Reading a Nanobody Interface on a Bacterial RNA-Binding Protein

F69 is the most distinctive residue of this site: an aromatic side chain on a target loop, with charged R67 and E68 just before it and P70 just after. What should a binder place against it, and against its neighbors? The target is a bacterial RNA-binding protein, and the binder is a nanobody. Every structure and every effect on binding described here was computed by a structure prediction model that scores the interface; none was measured.

Target sequence: MRTVSRMDYQPGCLARSLAGHDKGQYYVILSVDGERALLADGRTRTQGHPKRKNIRHIQVVKNCLVREFPVSDEELYARLKSFVECISGVGER

Starting nanobody: QVQLVESGGGSVQAGGSLRLSCAASGKGLDNYLFGWFRQAPGKEREGVAALWASNGVKYYADSVKGRFTVSLDNAKNTVYLQMNSLKPEDTALYYCAAVNRQVANNLSPSNYDYWGQGTQVTVSA

Backbone model:
Amino acid sequence: MRTVSRMDYQPGCLARSLAGHDKGQYYVILSVDGERALLADGRTRTQGHPKRKNIRHIQVVKNCLVREFPVSDEELYARLKSFVECISGVGER
Amino acid sequence: QVQLVESGGGSVQAGGSLRLSCAASGKGLDNYLFGWFRQAPGKEREGVAALWASNGVKYYADSVKGRFTVSLDNAKNTVYLQMNSLKPEDTALYYCAAVNRQVANNLSPSNYDYWGQGTQVTVSA
Repeated sequence: MRTVSRMDYQPGCLARSLAGHDKGQYYVILSVDGERALLADGRTRTQGHPKRKNIRHIQVVKNCLVREFPVSDEELYARLKSFVECISGVGER
Repeated sequence: QVQLVESGGGSVQAGGSLRLSCAASGKGLDNYLFGWFRQAPGKEREGVAALWASNGVKYYADSVKGRFTVSLDNAKNTVYLQMNSLKPEDTALYYCAAVNRQVANNLSPSNYDYWGQGTQVTVSA
């Protein structure tokens, strides 16, 4: 059985990298196969050129950031940036 | 562990609408990915739409986005496919499928473990 260990790592969720050169970076989960997640931010890592990470190296921060696919990379980035700025207080004005 | 029964197929003229239903039974249904697939004669089975029961995230093939809507009625354990603005190229045998694990491609038939027997949709010009 190829069942993933946790249902929290679902497509559409916002995740933060916990390890590696991109530690602290945010992505939207595009898919999960086994323990490998495909991640995109719509800018540096587009949906056509996603980053792959083990789910143990990411943390889900928000469910359902993207509720329907397909979505453009521009829209994906806009939603990601808006939410991240909201939770960090950087976009407060 | 999951049984799936489709209904709602039929014949309709182009531009018309149909609503397919997939009655699901089993345990832990809120942990499942449900998908709608279709197969036209001479073609491979292709993904149409999918929905995660747990958080409601939906997927659509490019060919149907904006015309079809997938949804779930939790009280009835029934997944729906509302098909609007139907075209002759939508003619196919439509299947409901389910899997209780995350997969890389939510619209790939090979990633689904449980299947219904299908319901025919015929769209005439």

Residues are numbered sequentially along each chain, not by an antibody scheme. In the starting model, CDR2 covers the F69 loop. Binder V57 packs against target R67 and F69, Y59 packs against F69, and the backbones of K58 and Y60 hydrogen-bond with the target's backbone there. Framework K65 reaches the backbone of P70. Further along, binder W52 rests on target P11, S54 hydrogen-bonds to Q10, and N55 lies against C64. From CDR3, the Q102 side chain hydrogen-bonds to the backbone of Y9 and touches V32. This design is the first template; each variant is compared with the template of its moment and replaces it only if it ranks better.

1. Q: R101 is a long, positively charged residue in CDR3. What does the substitution R101→L do? A: It is predicted to be neutral, and the template stays as it is. R101 has no steady partner on the target, whereas L101 packs against target V4, and binder W52 also picks up contact with Q10. These additions bring no computed gain, so a new contact is not always a useful one.

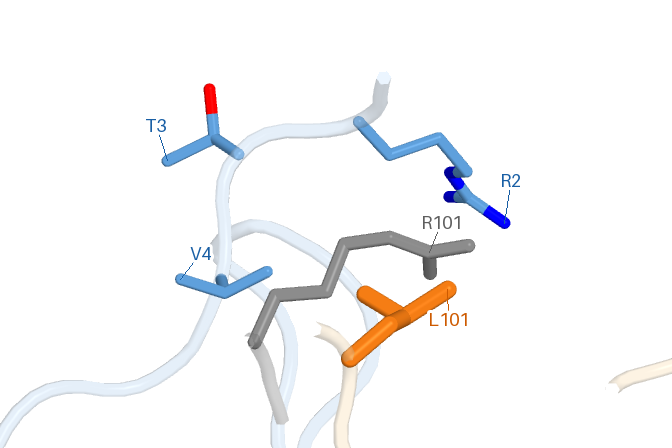
Close-up of R101→L, with the old side chain in gray, the new one in orange and the target's R2, T3 and V4 in blue. Throughout, dashed lines are the polar contacts of just the one model drawn; the discussion ignores those that don't recur across predictions.

2. Q: Two neighbors in CDR2 change together, K58→P + Y59→Q. How does the variant compare? A: Computed binding goes down sharply, and the template is kept. K58 pairs backbone to backbone with target R67 and F69 and packs on E68, while Y59 packs on F69. The model cannot place the variant reliably, so its new contacts are unknown. Proline is poorly suited to backbone hydrogen bonding, which may contribute, but the pair does not show how much each substitution costs.

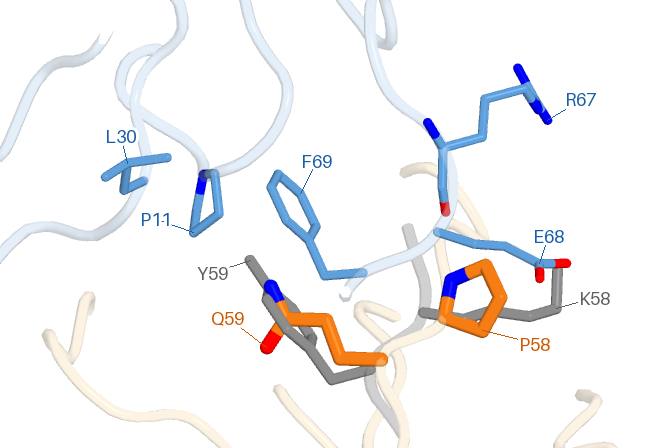
Close-up of K58→P + Y59→Q, laid onto the earlier design's pose, near target P11, L30, R67, E68 and F69.

3. Q: In CDR3, what follows from Q102→W, a polar side chain exchanged for a large aromatic one? A: This substitution is predicted to be deleterious, so the template does not change. Q102 hydrogen-bonds to the backbone of target Y9 and packs on V32. No trustworthy pose comes back for W102; its bulk probably does not fit where the smaller polar side chain sat.

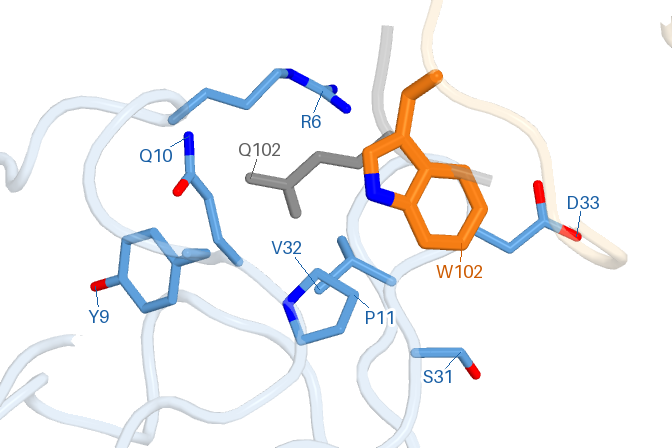
Close-up of Q102→W near target R6, Y9, Q10, P11, S31, V32 and D33.

4. Q: N55→V in CDR2 is combined with R101→S in CDR3. Is the variant better or worse than the template? A: Worse: the pair is predicted to be deleterious and is not carried forward. N55 packs on target C64, and R101 has no steady contact to lose. It is tempting to blame position 55, but the two substitutions were not separated, and the variant's own contacts cannot be read with confidence.

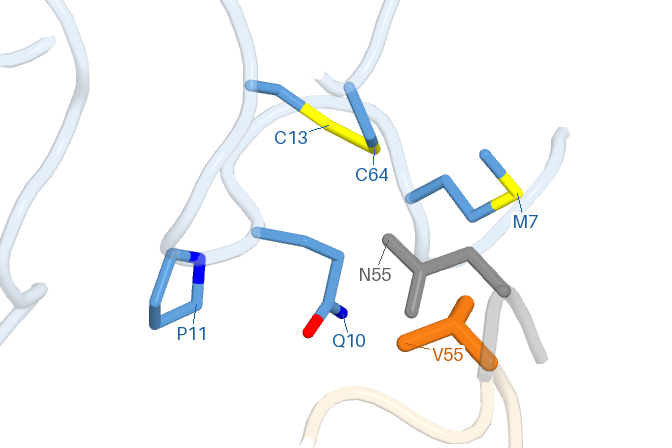
Close-up of N55→V near target M7, Q10, P11, C13 and C64.

5. Q: V57→N + Y59→G removes a hydrophobic side chain and an aromatic one from CDR2. What is the result? A: Computed binding goes down, and the template remains. V57 packs on target R67 and F69, and Y59 also packs on F69. With both changed, the model settles on no dependable arrangement. Loss of nonpolar surface beside F69 is a likely reason, though the share of each position stays open.

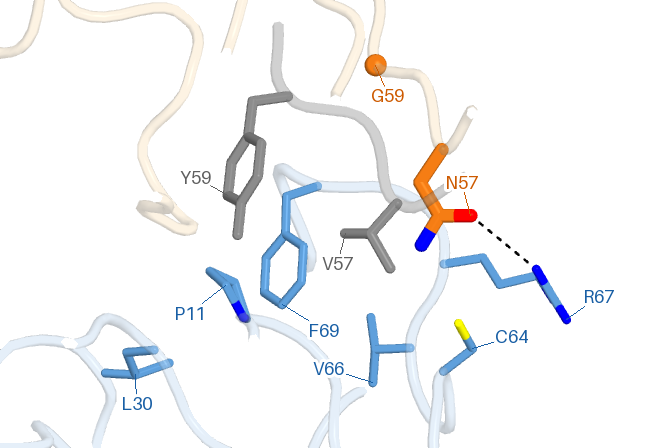
Close-up of V57→N + Y59→G near target P11, L30, C64, V66, R67 and F69.

6. Q: Now V57→G alone, which strips position 57 of its side chain. How does it fare? A: It is predicted to be strongly deleterious, and the template is retained. Here position 57 is isolated. The valine's packing on target R67 and F69 cannot be supplied by glycine, and the model no longer finds a secure pose. The hydrophobic side chain itself therefore seems to matter.

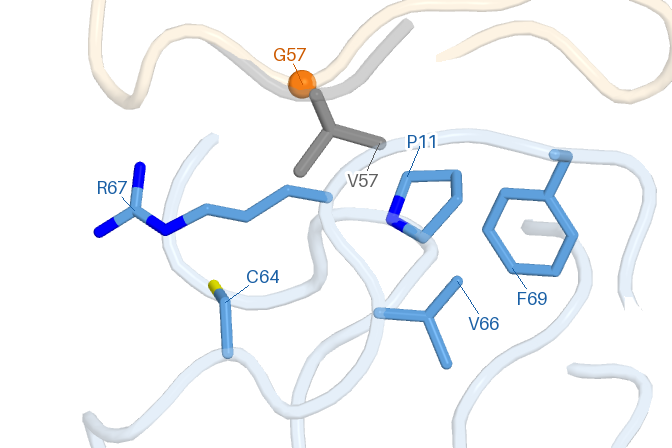
Close-up of V57→G near target P11, C64, V66, R67 and F69.

7. Q: Y59→E + Q102→R puts a negative charge in CDR2 and a positive one in CDR3. What happens to the ranking? A: The variant drops below the template, a deleterious prediction, and is set aside. Y59 packs on target F69; Q102 hydrogen-bonds to the backbone of Y9 and packs on V32. Neither replacement has a contact that can be trusted. Glutamate cannot offer an aromatic face to F69, which may be part of the cost, but the pair leaves the blame undivided.

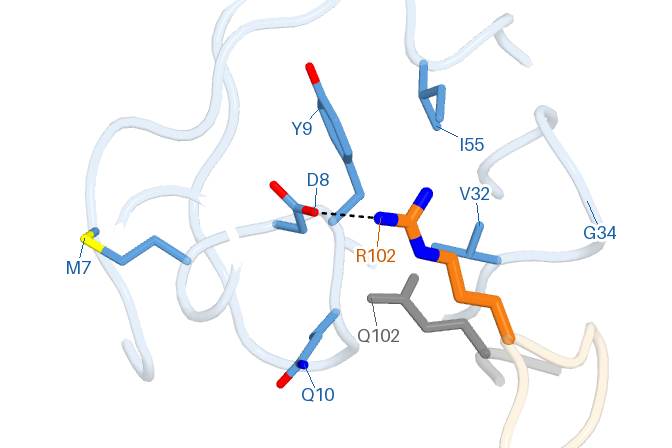
Close-up of Q102→R near target M7, D8, Y9, Q10, V32, G34 and I55.

8. Q: N106 is a polar CDR3 residue. What does N106→F do? A: It is predicted to be beneficial, and F106 enters the template. N106 makes no steady contact with the target, while F106 packs on P11 and S31. A large aromatic side chain probably suits the proline surface better than a small polar one does.

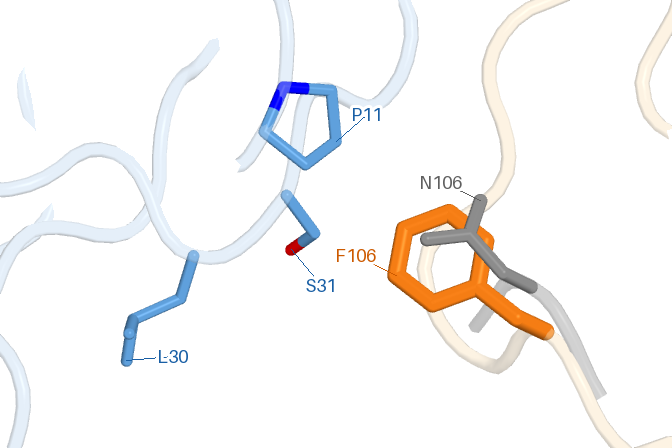
Close-up of N106→F near target P11, L30 and S31.

9. Q: With F106 in place, Y59→T + A104→I shrinks a CDR2 aromatic and enlarges a CDR3 side chain. Where does this variant rank? A: Far below the template, as a strongly deleterious pair, so neither substitution is kept. Y59 packs on target F69 and A104 on D33, and the model offers no firm pose for their replacements. Threonine lacks the ring that Y59 sets against F69, a plausible part of the loss; the effect of I104 cannot be separated from it.

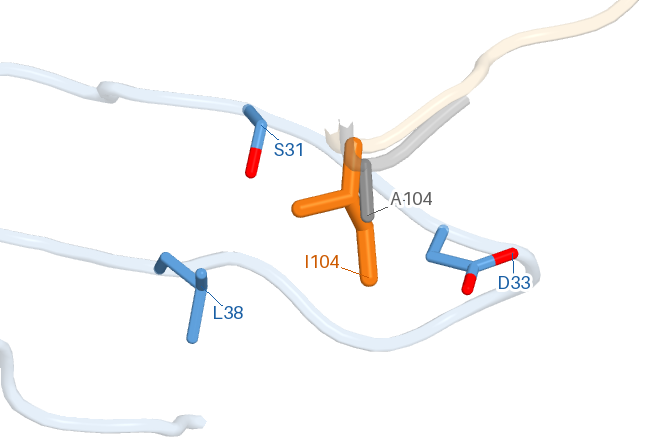
Close-up of A104→I, laid onto the earlier design's pose, near target S31, D33 and L38.

10. Q: F106→L keeps position 106 hydrophobic but removes the ring. Is that enough? A: Apparently not: computed binding goes down, and F106 stays. The phenylalanine packs on target P11 and S31, and the leucine variant has no pose firm enough to read. Being hydrophobic does not seem to suffice here; the size and aromatic character of phenylalanine probably count as well.

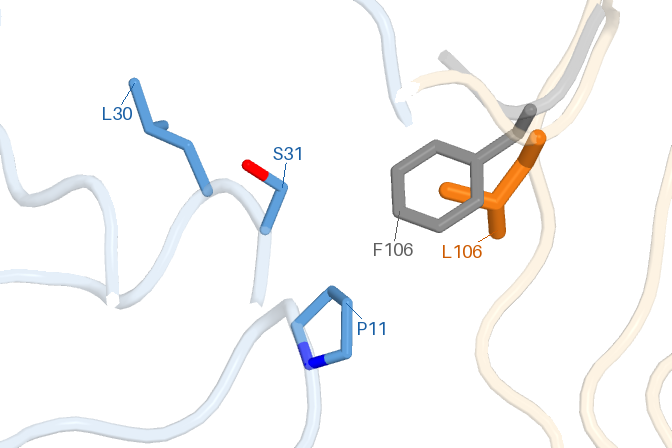
Close-up of F106→L near target P11, L30 and S31.

11. Q: K58→V swaps a long charged side chain in CDR2 for a short nonpolar one. What changes? A: Almost nothing, since the substitution is predicted to be neutral, and K58 remains in the template. Lysine and valine alike pair through the backbone with target R67 and F69 and pack on E68. The lysine's charge appears to add little.

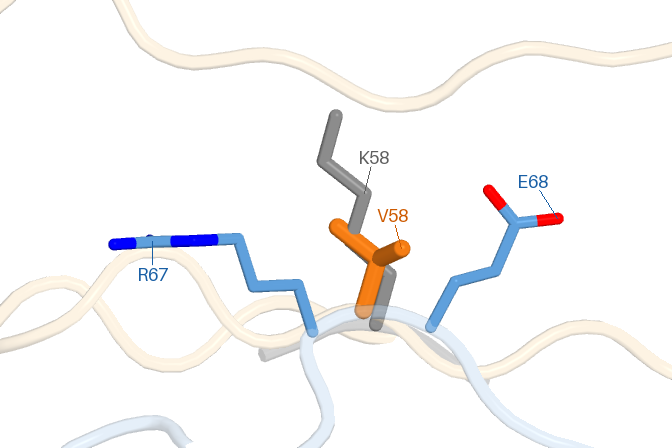
Close-up of K58→V near target R67 and E68.

12. Q: V103→T is a small step in CDR3, similar in size but more polar. Does it matter? A: Yes, it is predicted to be deleterious, and V103 stays. Yet the listed contact is identical before and after, a backbone-to-backbone hydrogen bond with target V32. The contacts do not explain the loss.

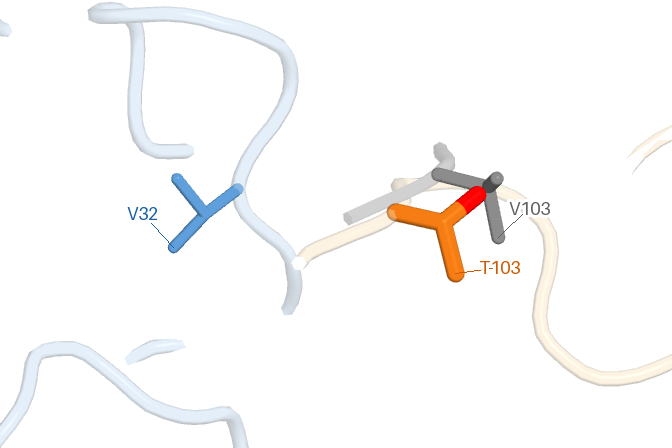
Close-up of V103→T near target V32.

13. Q: V57→R places a long, positively charged side chain at position 57. What does the model predict? A: A strongly deleterious effect, and the template holds. V57 packs on target R67 and F69, while R57 has no reliable placement. Like charges repel, so an arginine beside R67 is probably unwelcome, on top of the lost hydrophobic contact.

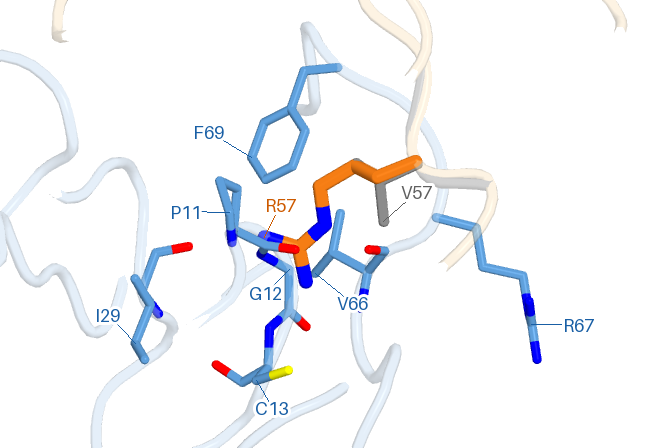
Close-up of V57→R, laid onto the earlier design's pose, near target P11, G12, C13, I29, V66, R67 and F69.

14. Q: A104→P brings a proline into CDR3. How does it rank? A: Above the template: the substitution is predicted to be beneficial and is carried forward, joining F106. Both alanine and proline pack on target D33, so the contact list does not account for the gain.

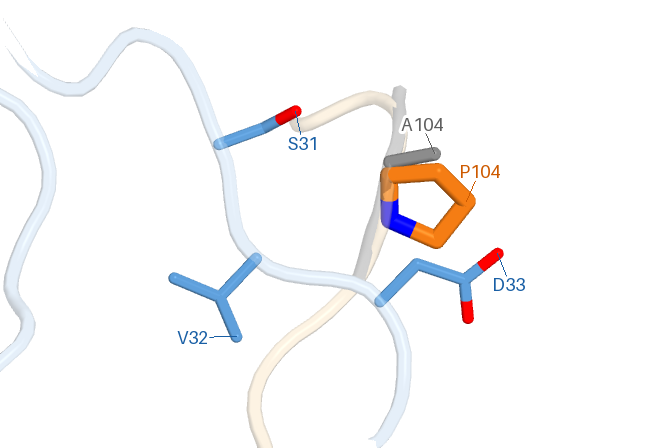
Close-up of A104→P near target S31, V32 and D33.

15. Q: F106→R exchanges the aromatic ring for a long, charged chain. What is the outcome? A: Computed binding goes down by a wide margin, and F106 is kept. The phenylalanine packs on target P11 and S31. The arginine hydrogen-bonds to the backbone of L30 and still packs on S31, but it no longer packs on P11. Elsewhere, Q102 loses its hydrogen bond to the backbone of Y9, and P104 loses D33. One new polar contact probably does not repay those losses.

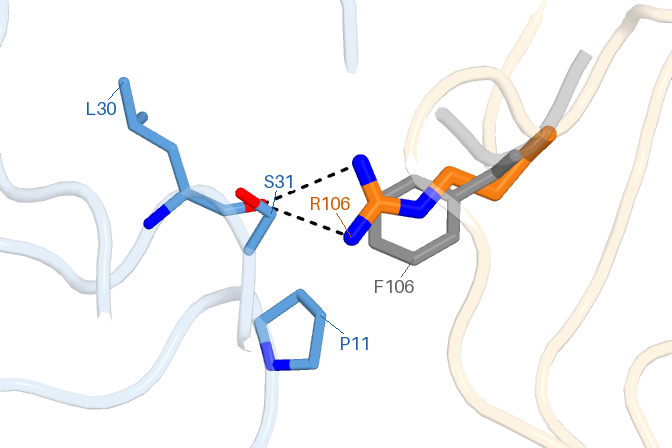
Close-up of F106→R near target P11, L30 and S31.

16. Q: K58→V comes up again, now on a template that carries both F106 and P104. Is the answer different? A: No, it is neutral once more, and the lysine stays. Either residue keeps the backbone pairing with target R67 and F69 and the packing on E68. The side chain at 58 still looks interchangeable between these two.

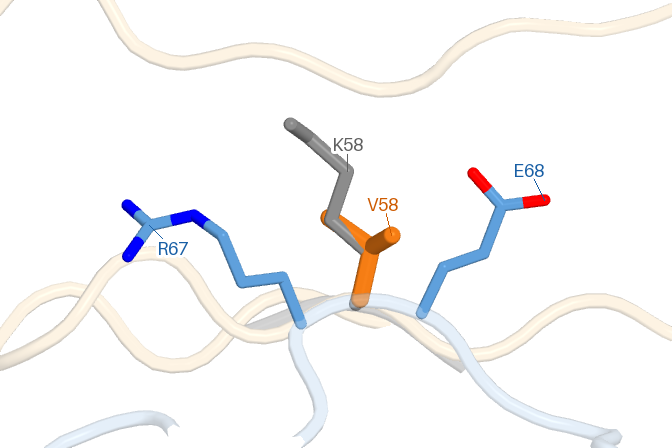
Close-up of K58→V on the template with F106 and P104, near target R67 and E68.

17. Q: V103→L makes the side chain at 103 larger while keeping it nonpolar. Better or worse? A: Worse; the substitution is predicted to be deleterious, and the valine remains. Both residues make only light contact with target S31 and V32, and binder Y59 even gains packing on P11. Nothing in these contacts explains the drop.

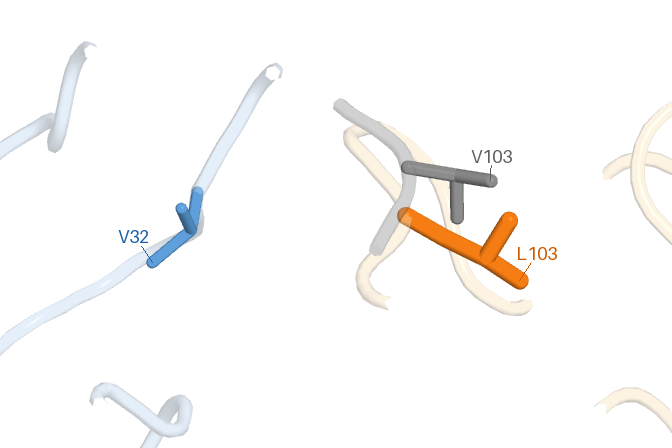
Close-up of V103→L near target V32.

18. Q: S54→P + V57→L changes two CDR2 positions together. What do they do to the template? A: Computed binding goes up by a large margin, and both substitutions are adopted. L57 keeps the packing on target R67 and F69 and adds P11, which its larger nonpolar side chain may make possible. S54 gives up its hydrogen bond to Q10, and P54 only grazes that residue, but W52 now hydrogen-bonds to Q10. N55 trades C64 for a hydrogen bond to the backbone of P11, Q102 also packs on P11, and F106 lets go of S31. The two substitutions were never tested apart, so the gain belongs to the pair.

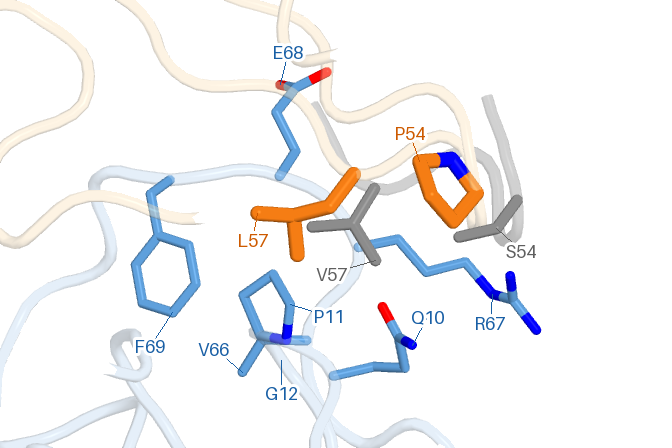
Close-up of S54→P + V57→L near target Q10, P11, G12, V66, R67, E68 and F69.

The best design overall is this last variant, which carries S54→P, V57→L, A104→P and N106→F. It is predicted to bind far better than the starting nanobody, and the model places its interface with confidence.

Final nanobody: QVQLVESGGGSVQAGGSLRLSCAASGKGLDNYLFGWFRQAPGKEREGVAALWAPNGLKYYADSVKGRFTVSLDNAKNTVYLQMNSLKPEDTALYYCAAVNRQVPNFLSPSNYDYWGQGTQVTVSA

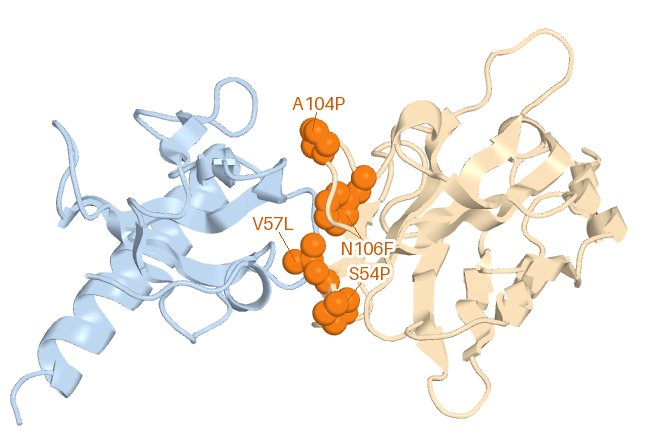
The whole final complex, with the target in pale blue, the binder in pale orange and the side chains that differ from the start as orange spheres.

What does this target want from a binder? The predictions favor a nonpolar side chain at 57, set against F69 and R67: glycine and arginine there are each strongly deleterious alone, asparagine fails in a pair, and leucine belongs to the best pair. At 106 they favor phenylalanine, which packs on P11; asparagine, leucine and arginine all rank below it. Glutamine suits 102, where its side chain reaches the backbone of Y9; tryptophan is worse, and arginine was tried only in a losing pair. Valine is preferred at 103 and proline at 104, for reasons the contacts do not reveal.

Position 58 seems to work through its backbone, so lysine or valine will serve, while proline is best avoided, with the caution that it was tested only alongside Y59→Q. An aromatic residue at 59 looks wise against F69, since all four replacements lost, though always in company with another substitution. Proline at 54 is favored only together with L57. W52, Y60 and K65 were never varied; their contacts with Q10 and P11, with E68 and F69, and with P70 are reasons to keep them, not proof that they are needed. Above all, the predictions advise against placing a positive charge at 57 or 106, and against giving up nonpolar contact with F69 and P11.